Client: My target is a MarR-family DNA-binding transcriptional regulator from Aurantimonadaceae: MSSSAQQPNISAAASPQSRAFVPSLVNIMKSGRALITLRLAEIGLHSGQDHLLVALDPNGAPQLVSQLAEATGVRASTTSKMLDRLELKGLVTRRSDGPDRRHTMVSLTPEGIALRAEVETLWENVEAYIMRGCADGEEEDVRHAASRLDALMTERLRRLR

My starting design is a 63-residue minibinder: MTVWEEMLAELSAIRAEYSGPLRRDVENFMEELRIMEEDGESEEDGEELFAYFVVYIRQKAAQ

Structure prediction before any mutation:
Amino acid sequence: MSSSAQQPNISAAASPQSRAFVPSLVNIMKSGRALITLRLAEIGLHSGQDHLLVALDPNGAPQLVSQLAEATGVRASTTSKMLDRLELKGLVTRRSDGPDRRHTMVSLTPEGIALRAEVETLWENVEAYIMRGCADGEEEDVRHAASRLDALMTERLRRLR
Amino acid sequence: MTVWEEMLAELSAIRAEYSGPLRRDVENFMEELRIMEEDGESEEDGEELFAYFVVYIRQKAAQ
Repeated sequence: MSSSAQQPNISAAASPQSRAFVPSLVNIMKSGRALITLRLAEIGLHSGQDHLLVALDPNGAPQLVSQLAEATGVRASTTSKMLDRLELKGLVTRRSDGPDRRHTMVSLTPEGIALRAEVETLWENVEAYIMRGCADGEEEDVRHAASRLDALMTERLRRLR
Repeated sequence: MTVWEEMLAELSAIRAEYSGPLRRDVENFMEELRIMEEDGESEEDGEELFAYFVVYIRQKAAQ
């Protein structure tokens, strides 16, 4: 059995949810990354590659690398490194009209399309794993709260531009 | 030795304990840490994931 229900370290304050909003957000970011990365490793993907694959067209239509970087919120240089790694795995192909990377197009290969679909399933499985801890009826509240947090925080960051 | 090098050395030792899918999982975790270092992520972020990698592998091996 059965001791797996033990709580992680708890602050000296009262319930983290009632008194520790910002520390909880930070922990959610770290915990979410860990949960996803553990699953990605089993299918040979690394952190961030899931987001990049899902941002590509599911039918393999070409997209500009610059547009992909903007869509994922990642620097173009980092996006290019990720694409190098995915191309070595046969998951994407790139086409360029010379040395100017602004015009590089990228698309999923057939293997990339299949793995993209596996990533979507993986994300669903991670969600289900997290939701196992929900009380009856709580799952929808958690999902709604996550959606609201995403929107609120994204808007704050957008205004820093 | 950097913290990254220490973590990779520990995973390398763990990799040697296993074969097949478990060894491959450890190799993928090692590559994840290398990518994090190359991309300039903090040692703290690496250490947090490393701790989960070790627990995950040990639990999966015990199944």

Where do they meet?

Consultant: The binder's second and third helices cover a helical patch of the target around Ala34, Thr37, Leu38 and Ala41, and reach a loop carrying His46. The target's positive Lys30, Arg33 and Arg85 and negative Glu42 border this patch. Every structure and binding effect I describe is computed, not measured.

Client: How do E44D and K60L affect recognition of the target?

Consultant: Predicted recognition suffers badly. Binder Lys60 forms a salt bridge with target Glu42, which uncharged leucine only grazes, and the shorter Asp44 loses a faint contact with target Lys30. Binder Phe29 and Phe53 also lose packing, despite small gains elsewhere. The broken bridge is a plausible cause.

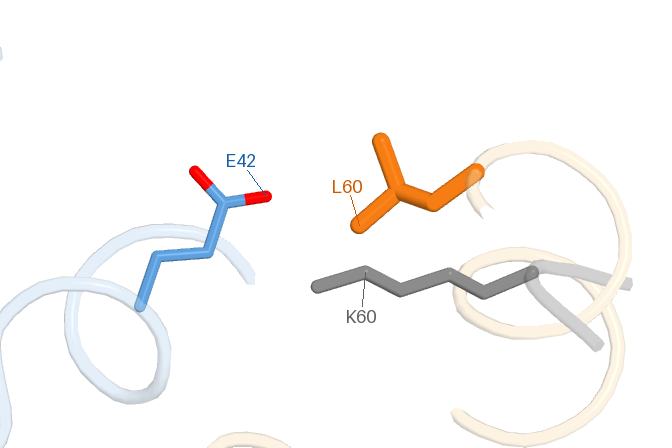
K60L beside target Glu42, with the old side chain gray, the new one orange and target residues blue. Each close-up shows one of several predicted models, with close polar atoms joined by dashes; the text follows the consensus of the predictions, so the two can differ.

Client: Does E48D leave the target bound more firmly?

Consultant: Yes, more firmly in the prediction, so this becomes the running best. Binder Glu48 both packs against target Lys30 and forms a salt bridge with it. Aspartate, one carbon shorter, keeps only the bridge. The contacts don't explain the gain.

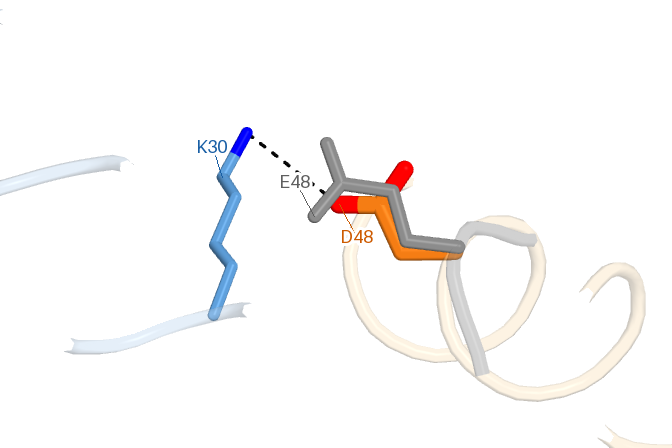
E48D beside target Lys30.

Client: Would a variant with N28Q, E31T, D39W and E41Y outcompete the running best?

Consultant: No, it is expected to lose heavily, and it has no reliable bound structure. In the running best, binder Asn28 hydrogen-bonds to the backbone of target Ala41 and Leu45, and Glu31 rests on target His46. Binder Asp39 pairs with target Lys81 and Arg85, and Glu41 with target Arg33. Replacing both acids with uncharged aromatics probably contributes.

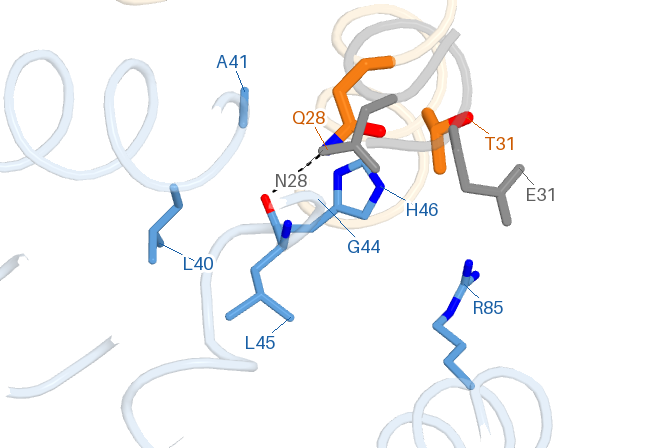
N28Q and E31T with target Leu40, Ala41, Gly44, Leu45, His46 and Arg85.

Client: Say what E44L and D48Y do to the interaction.

Consultant: They loosen the modelled interaction greatly, leaving the binder's placement uncertain. Both binder acids form salt bridges with target Lys30 in the running best. Neither leucine nor tyrosine can balance that charge, a likely reason for the loss.

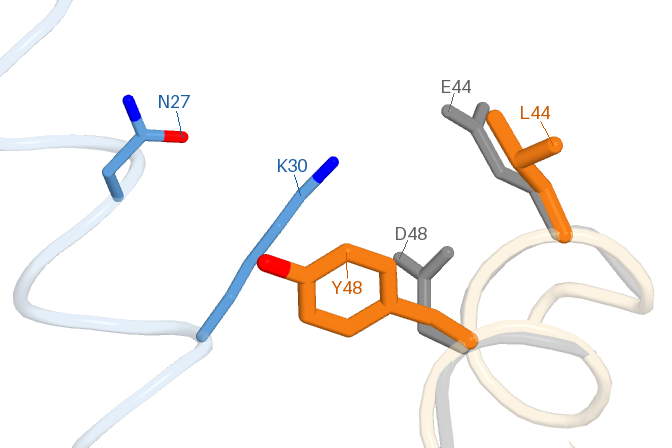
D48Y and E44L, overlaid on the earlier pose, with target Asn27 and Lys30.

Client: What is the effect of F53D on recognition?

Consultant: Predicted recognition falls sharply, and no convincing complex emerges. Binder Phe53 packs against target Thr37 and Leu38. Aspartate removes the ring and puts a charge, costly to bury, against a largely nonpolar surface. This lone mutation suggests that the position needs hydrophobic bulk.

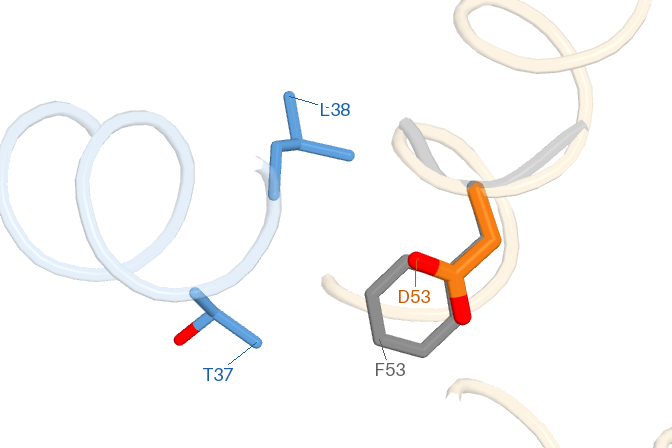
F53D, overlaid on the earlier pose, with target Thr37 and Leu38.

Client: With N28T and L49D, is the target held more firmly?

Consultant: No, far less firmly by prediction, with no dependable binding position. The mutations replace binder Asn28, with its hydrogen bonds to the target backbone, and Leu49, which lies against target Arg33 and Ala34. Aspartate might attract the arginine, but probably makes a poor substitute for leucine's nonpolar packing. Either mutation could be responsible.

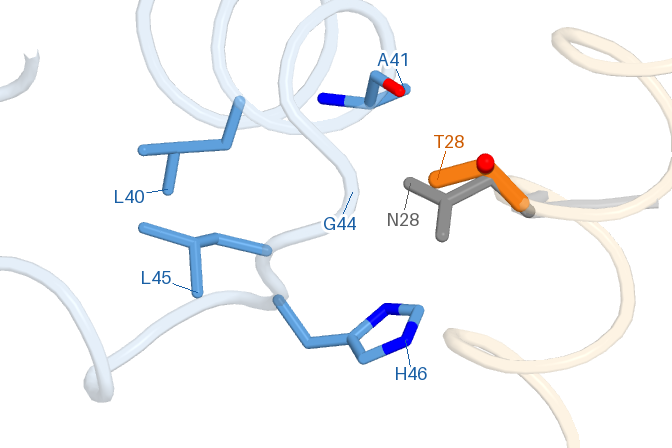
N28T, overlaid on the earlier pose, with target Leu40, Ala41, Gly44, Leu45 and His46.

Client: Would E31K, E38Q, D39N and D48A together outcompete the running best?

Consultant: No, they are predicted to lose by a wide margin, without a clear bound arrangement. Binder Glu38 and Asp39 pair with target Arg85, Asp39 also with Lys81, and Asp48 with Lys30. All those bridges lose their acid, while the binder's contact with target His46 at position 31 turns positive. That probably mismatches this basic surface.

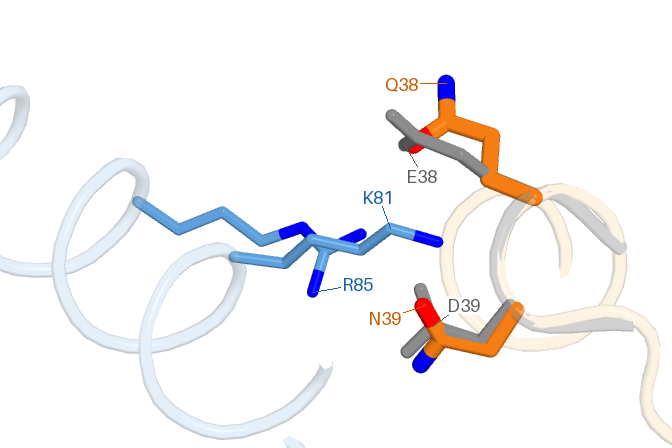
D39N and E38Q, overlaid on the earlier pose, with target Lys81 and Arg85.

Client: What do I35A, E38R, D48A and Y56R do to the interaction?

Consultant: They loosen it severely in the prediction, and the pose is unresolved. Alanines replace binder Ile35, which packs on target His46 and Arg85, and Asp48, the partner of target Lys30. Binder Arg38 could repel target Arg85. Also gone is binder Tyr56, which covers target Leu38 and hydrogen-bonds to Glu42. Their separate costs are unknown.

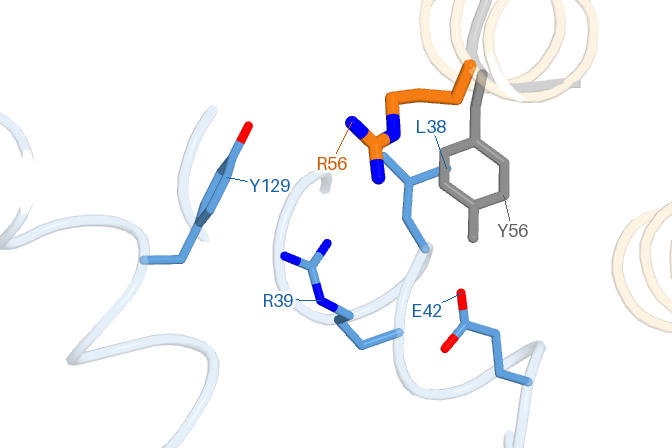
Y56R, overlaid on the earlier pose, with target Leu38, Arg39, Glu42 and Tyr129.

Client: How does recognition respond to D25L, I35T, D48Q and Y56M?

Consultant: It is expected to suffer greatly. Binder Leu25 packs on target Ala41 and Glu42, which aspartate only brushes, but Thr35 hardly reaches target His46 and Arg85. Binder Gln48 touches target Lys30 without a salt bridge, and Met56 keeps target Leu38 but loses the hydrogen bond to Glu42. With binder Phe29 and Phe53 also shedding contacts, the losses seem to outweigh the new packing.

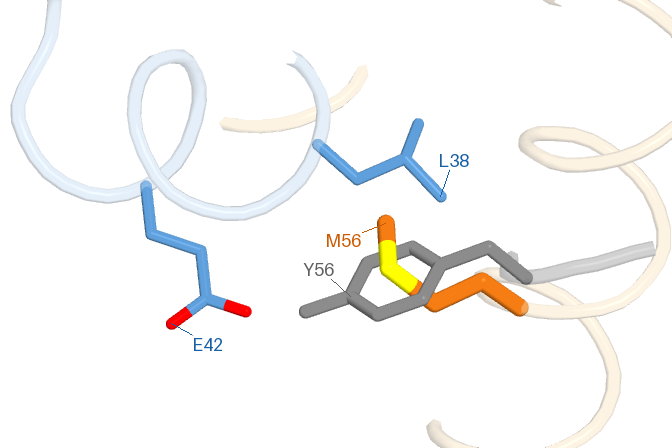
Y56M with target Leu38 and Glu42.

Client: Do D25M and Y52D leave the target bound more firmly?

Consultant: Yes, predicted binding is firmer, and both carry forward. Binder Met25 packs against target Glu42, replacing an acid near a like charge. Binder Asp52 only skims target Ala34 and Leu38, whereas tyrosine packs on Ala34. Binder Leu49 shifts from target Arg33 toward Thr37, and Phe29 loses its contacts. Relieved repulsion may help, but neither mutation is isolated.

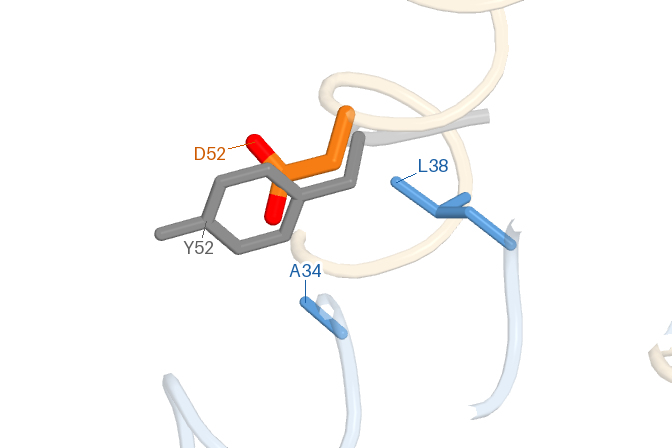
Y52D with target Ala34 and Leu38.

Client: Would E32A, I35V, E44V and Y56F outcompete that running best?

Consultant: No, the prediction has them far behind. Binder Glu32 forms a salt bridge with target Arg33, packs on Thr37 and hydrogen-bonds to His46 and the Ser47 backbone, while alanine merely touches His46. Binder Phe56 lacks the hydroxyl that bonds to target Glu42. Binder Val35 keeps isoleucine's partners, and Val44 loses only a faint contact, so the missing polar bonds are the likelier cause.

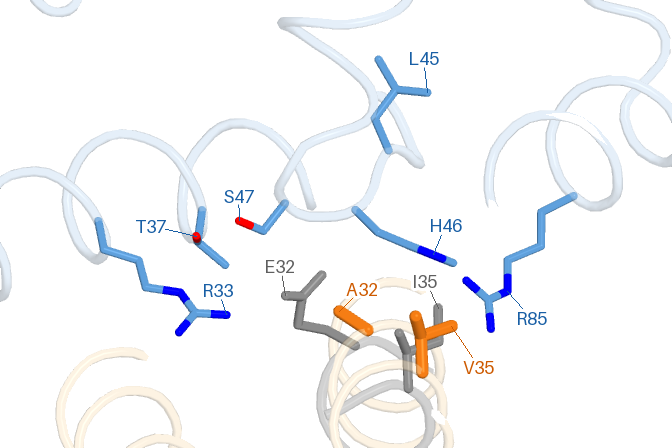
E32A and I35V with target Arg33, Thr37, Leu45, His46, Ser47 and Arg85.

Client: Say what M25K does to the interaction.

Consultant: It loosens the modelled interaction greatly. Like methionine, binder Lys25 packs against target Glu42, but no salt bridge appears despite the opposite charges. Binder Asn28 also slips off target Gly44. These small shifts don't account for so large a loss.

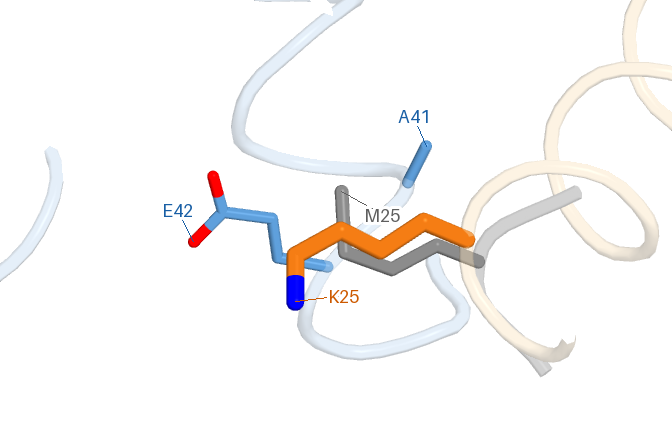
M25K with target Ala41 and Glu42.

Client: What does N28S mean for recognition?

Consultant: Predicted recognition looks essentially the same, so the running best stays. Binder Ser28 still packs on target Ala41, but gives up asparagine's hydrogen bond to that backbone and its contact with Gly44. Both appear dispensable here.

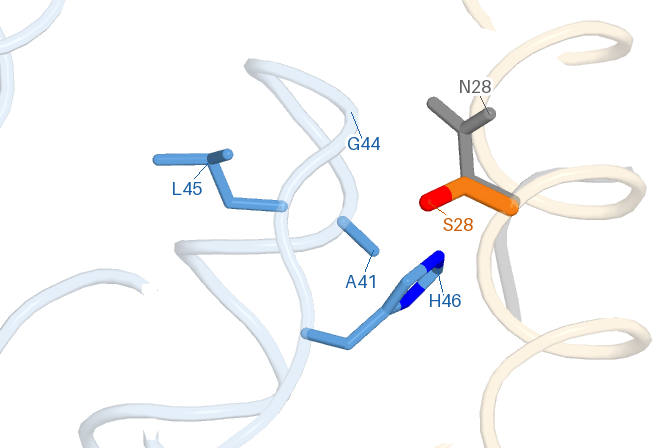
N28S with target Ala41, Gly44, Leu45 and His46.

Client: Is the target bound more firmly with E31F and K60N?

Consultant: No, much less firmly, according to the prediction. Binder Phe31 rests on target His46 as glutamate does, but Asn60 hardly reaches target Glu42. Both variants that remove this salt bridge fare poorly, which points to Lys60, although each carries a second mutation.

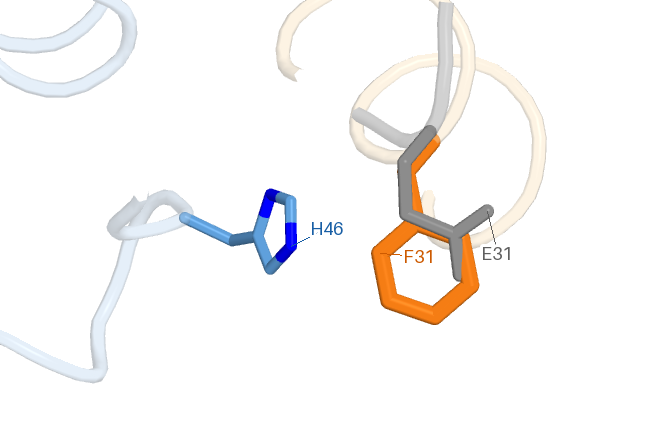
E31F beside target His46.

Client: Would E6R, E17Q, N28S and I35Y outcompete the running best?

Consultant: Yes, they are predicted to, and all carry forward. Binder Tyr35 meets target His46 and Arg85 as isoleucine does, with a ring that could suit their flat side chains. Binder Ser28 again keeps only its packing on target Ala41, while positions 6 and 17, on the first helix, have no lasting target contact before or after. As N28S alone is neutral, the gain probably involves the others, but I can't say which.

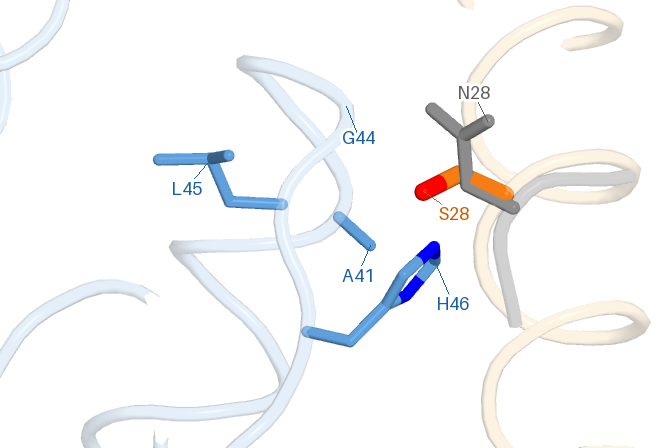
N28S with target Ala41, Gly44, Leu45 and His46.

Client: What do F29S and D52V do to the interaction?

Consultant: They loosen it greatly in the prediction. Yet binder Val52 packs on target Ala34 and Leu38, which aspartate only skims, Phe53 regains target Thr37, and Ser29 brushes target Ala41. The contacts don't explain the result. Binder Phe29 has no stable target contact in the running best, so perhaps it supports the binder's own fold.

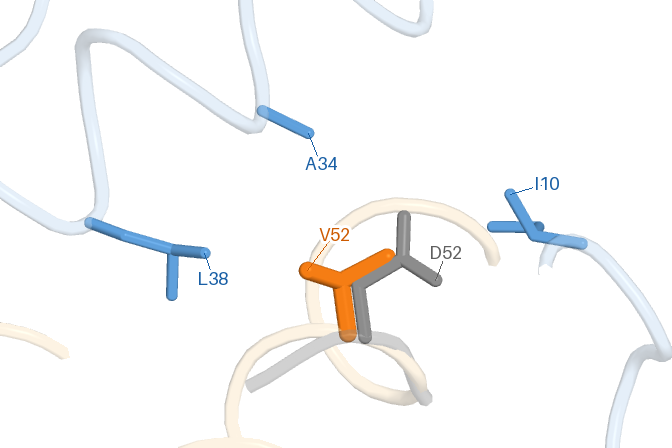
D52V, with the old binder overlaid on the new pose, and target Ile10, Ala34 and Leu38.

Client: How do E32I, D48E, L49R and F53R affect recognition?

Consultant: Predicted recognition suffers badly, and no trustworthy complex results. Isoleucine cannot make binder Glu32's polar bonds to target Arg33 and Ser47, and D48E undoes the earlier gain beside target Lys30. Arginines replace binder Leu49 and Phe53, which cover target Ala34, Thr37 and Leu38, probably an unfavorable place for charge.

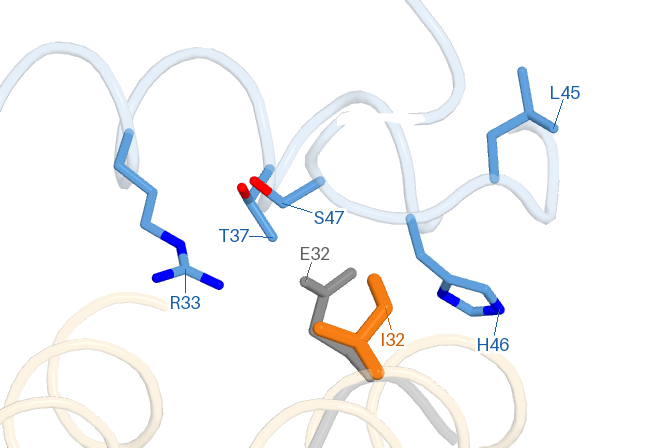
E32I, overlaid on the earlier pose, with target Arg33, Thr37, Leu45, His46 and Ser47.

Client: Do Y35T and L49H leave the target bound more firmly?

Consultant: No, far less firmly by prediction, and the bound position is uncertain. Threonine offers much less surface than binder Tyr35 presents to target His46 and Arg85. Histidine is more polar and rigid than binder Leu49, which fits against target Ala34 and Thr37. Both could erode the packing.

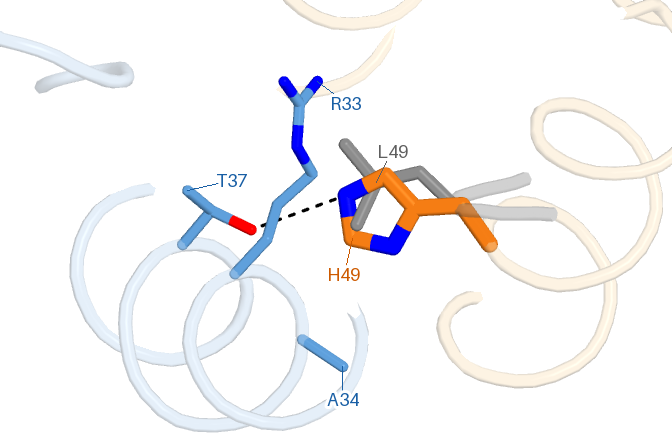
L49H with target Arg33, Ala34 and Thr37.

Client: Which design comes out best overall?

Consultant: The one carrying E6R, E17Q, D25M, N28S, I35Y, E48D and Y52D. It is predicted to bind far better than the start, with a confidently modelled interface. Its sequence is: MTVWERMLAELSAIRAQYSGPLRRMVESFMEELRYMEEDGESEEDGEDLFADFVVYIRQKAAQ

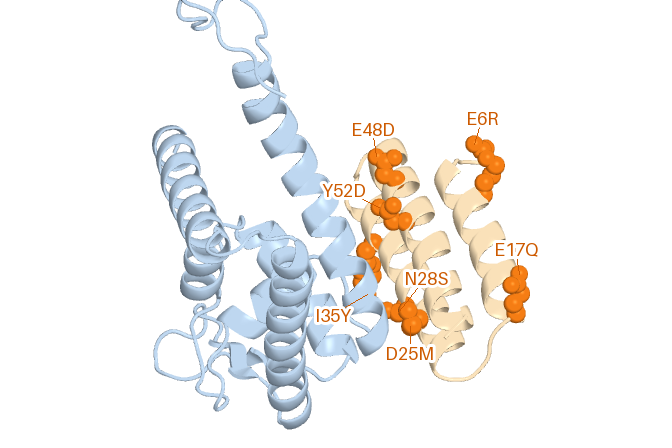
The whole final complex, with the target pale blue, the binder pale orange and side chains that differ from the start as orange spheres.

Client: What does this target want from a binder?

Consultant: The predictions favor a hydrophobic center ringed by matched charges. Binder Leu49 and Phe53 cover target Ala34, Thr37 and Leu38, while a bulky residue such as Tyr35 meets target His46 and Arg85. Around them, the binder supplies acids: Asp48 for target Lys30, Glu32 and Glu41 for Arg33, and Glu38 and Asp39 for Arg85, with Asp39 also reaching Lys81. Target Glu42 is served by the binder's positive Lys60, the hydroxyl of Tyr56 and uncharged Met25. Binder position 28 accepts asparagine or serine.

The predictions disfavor charged or polar residues at binder positions 49 and 53, lysine at 25, small side chains at 35, and stripping away the salt bridges. The evidence is most direct for Phe53, Asp48 and Met25, where single mutations isolate the effect, and the rest leans mostly on combined mutations.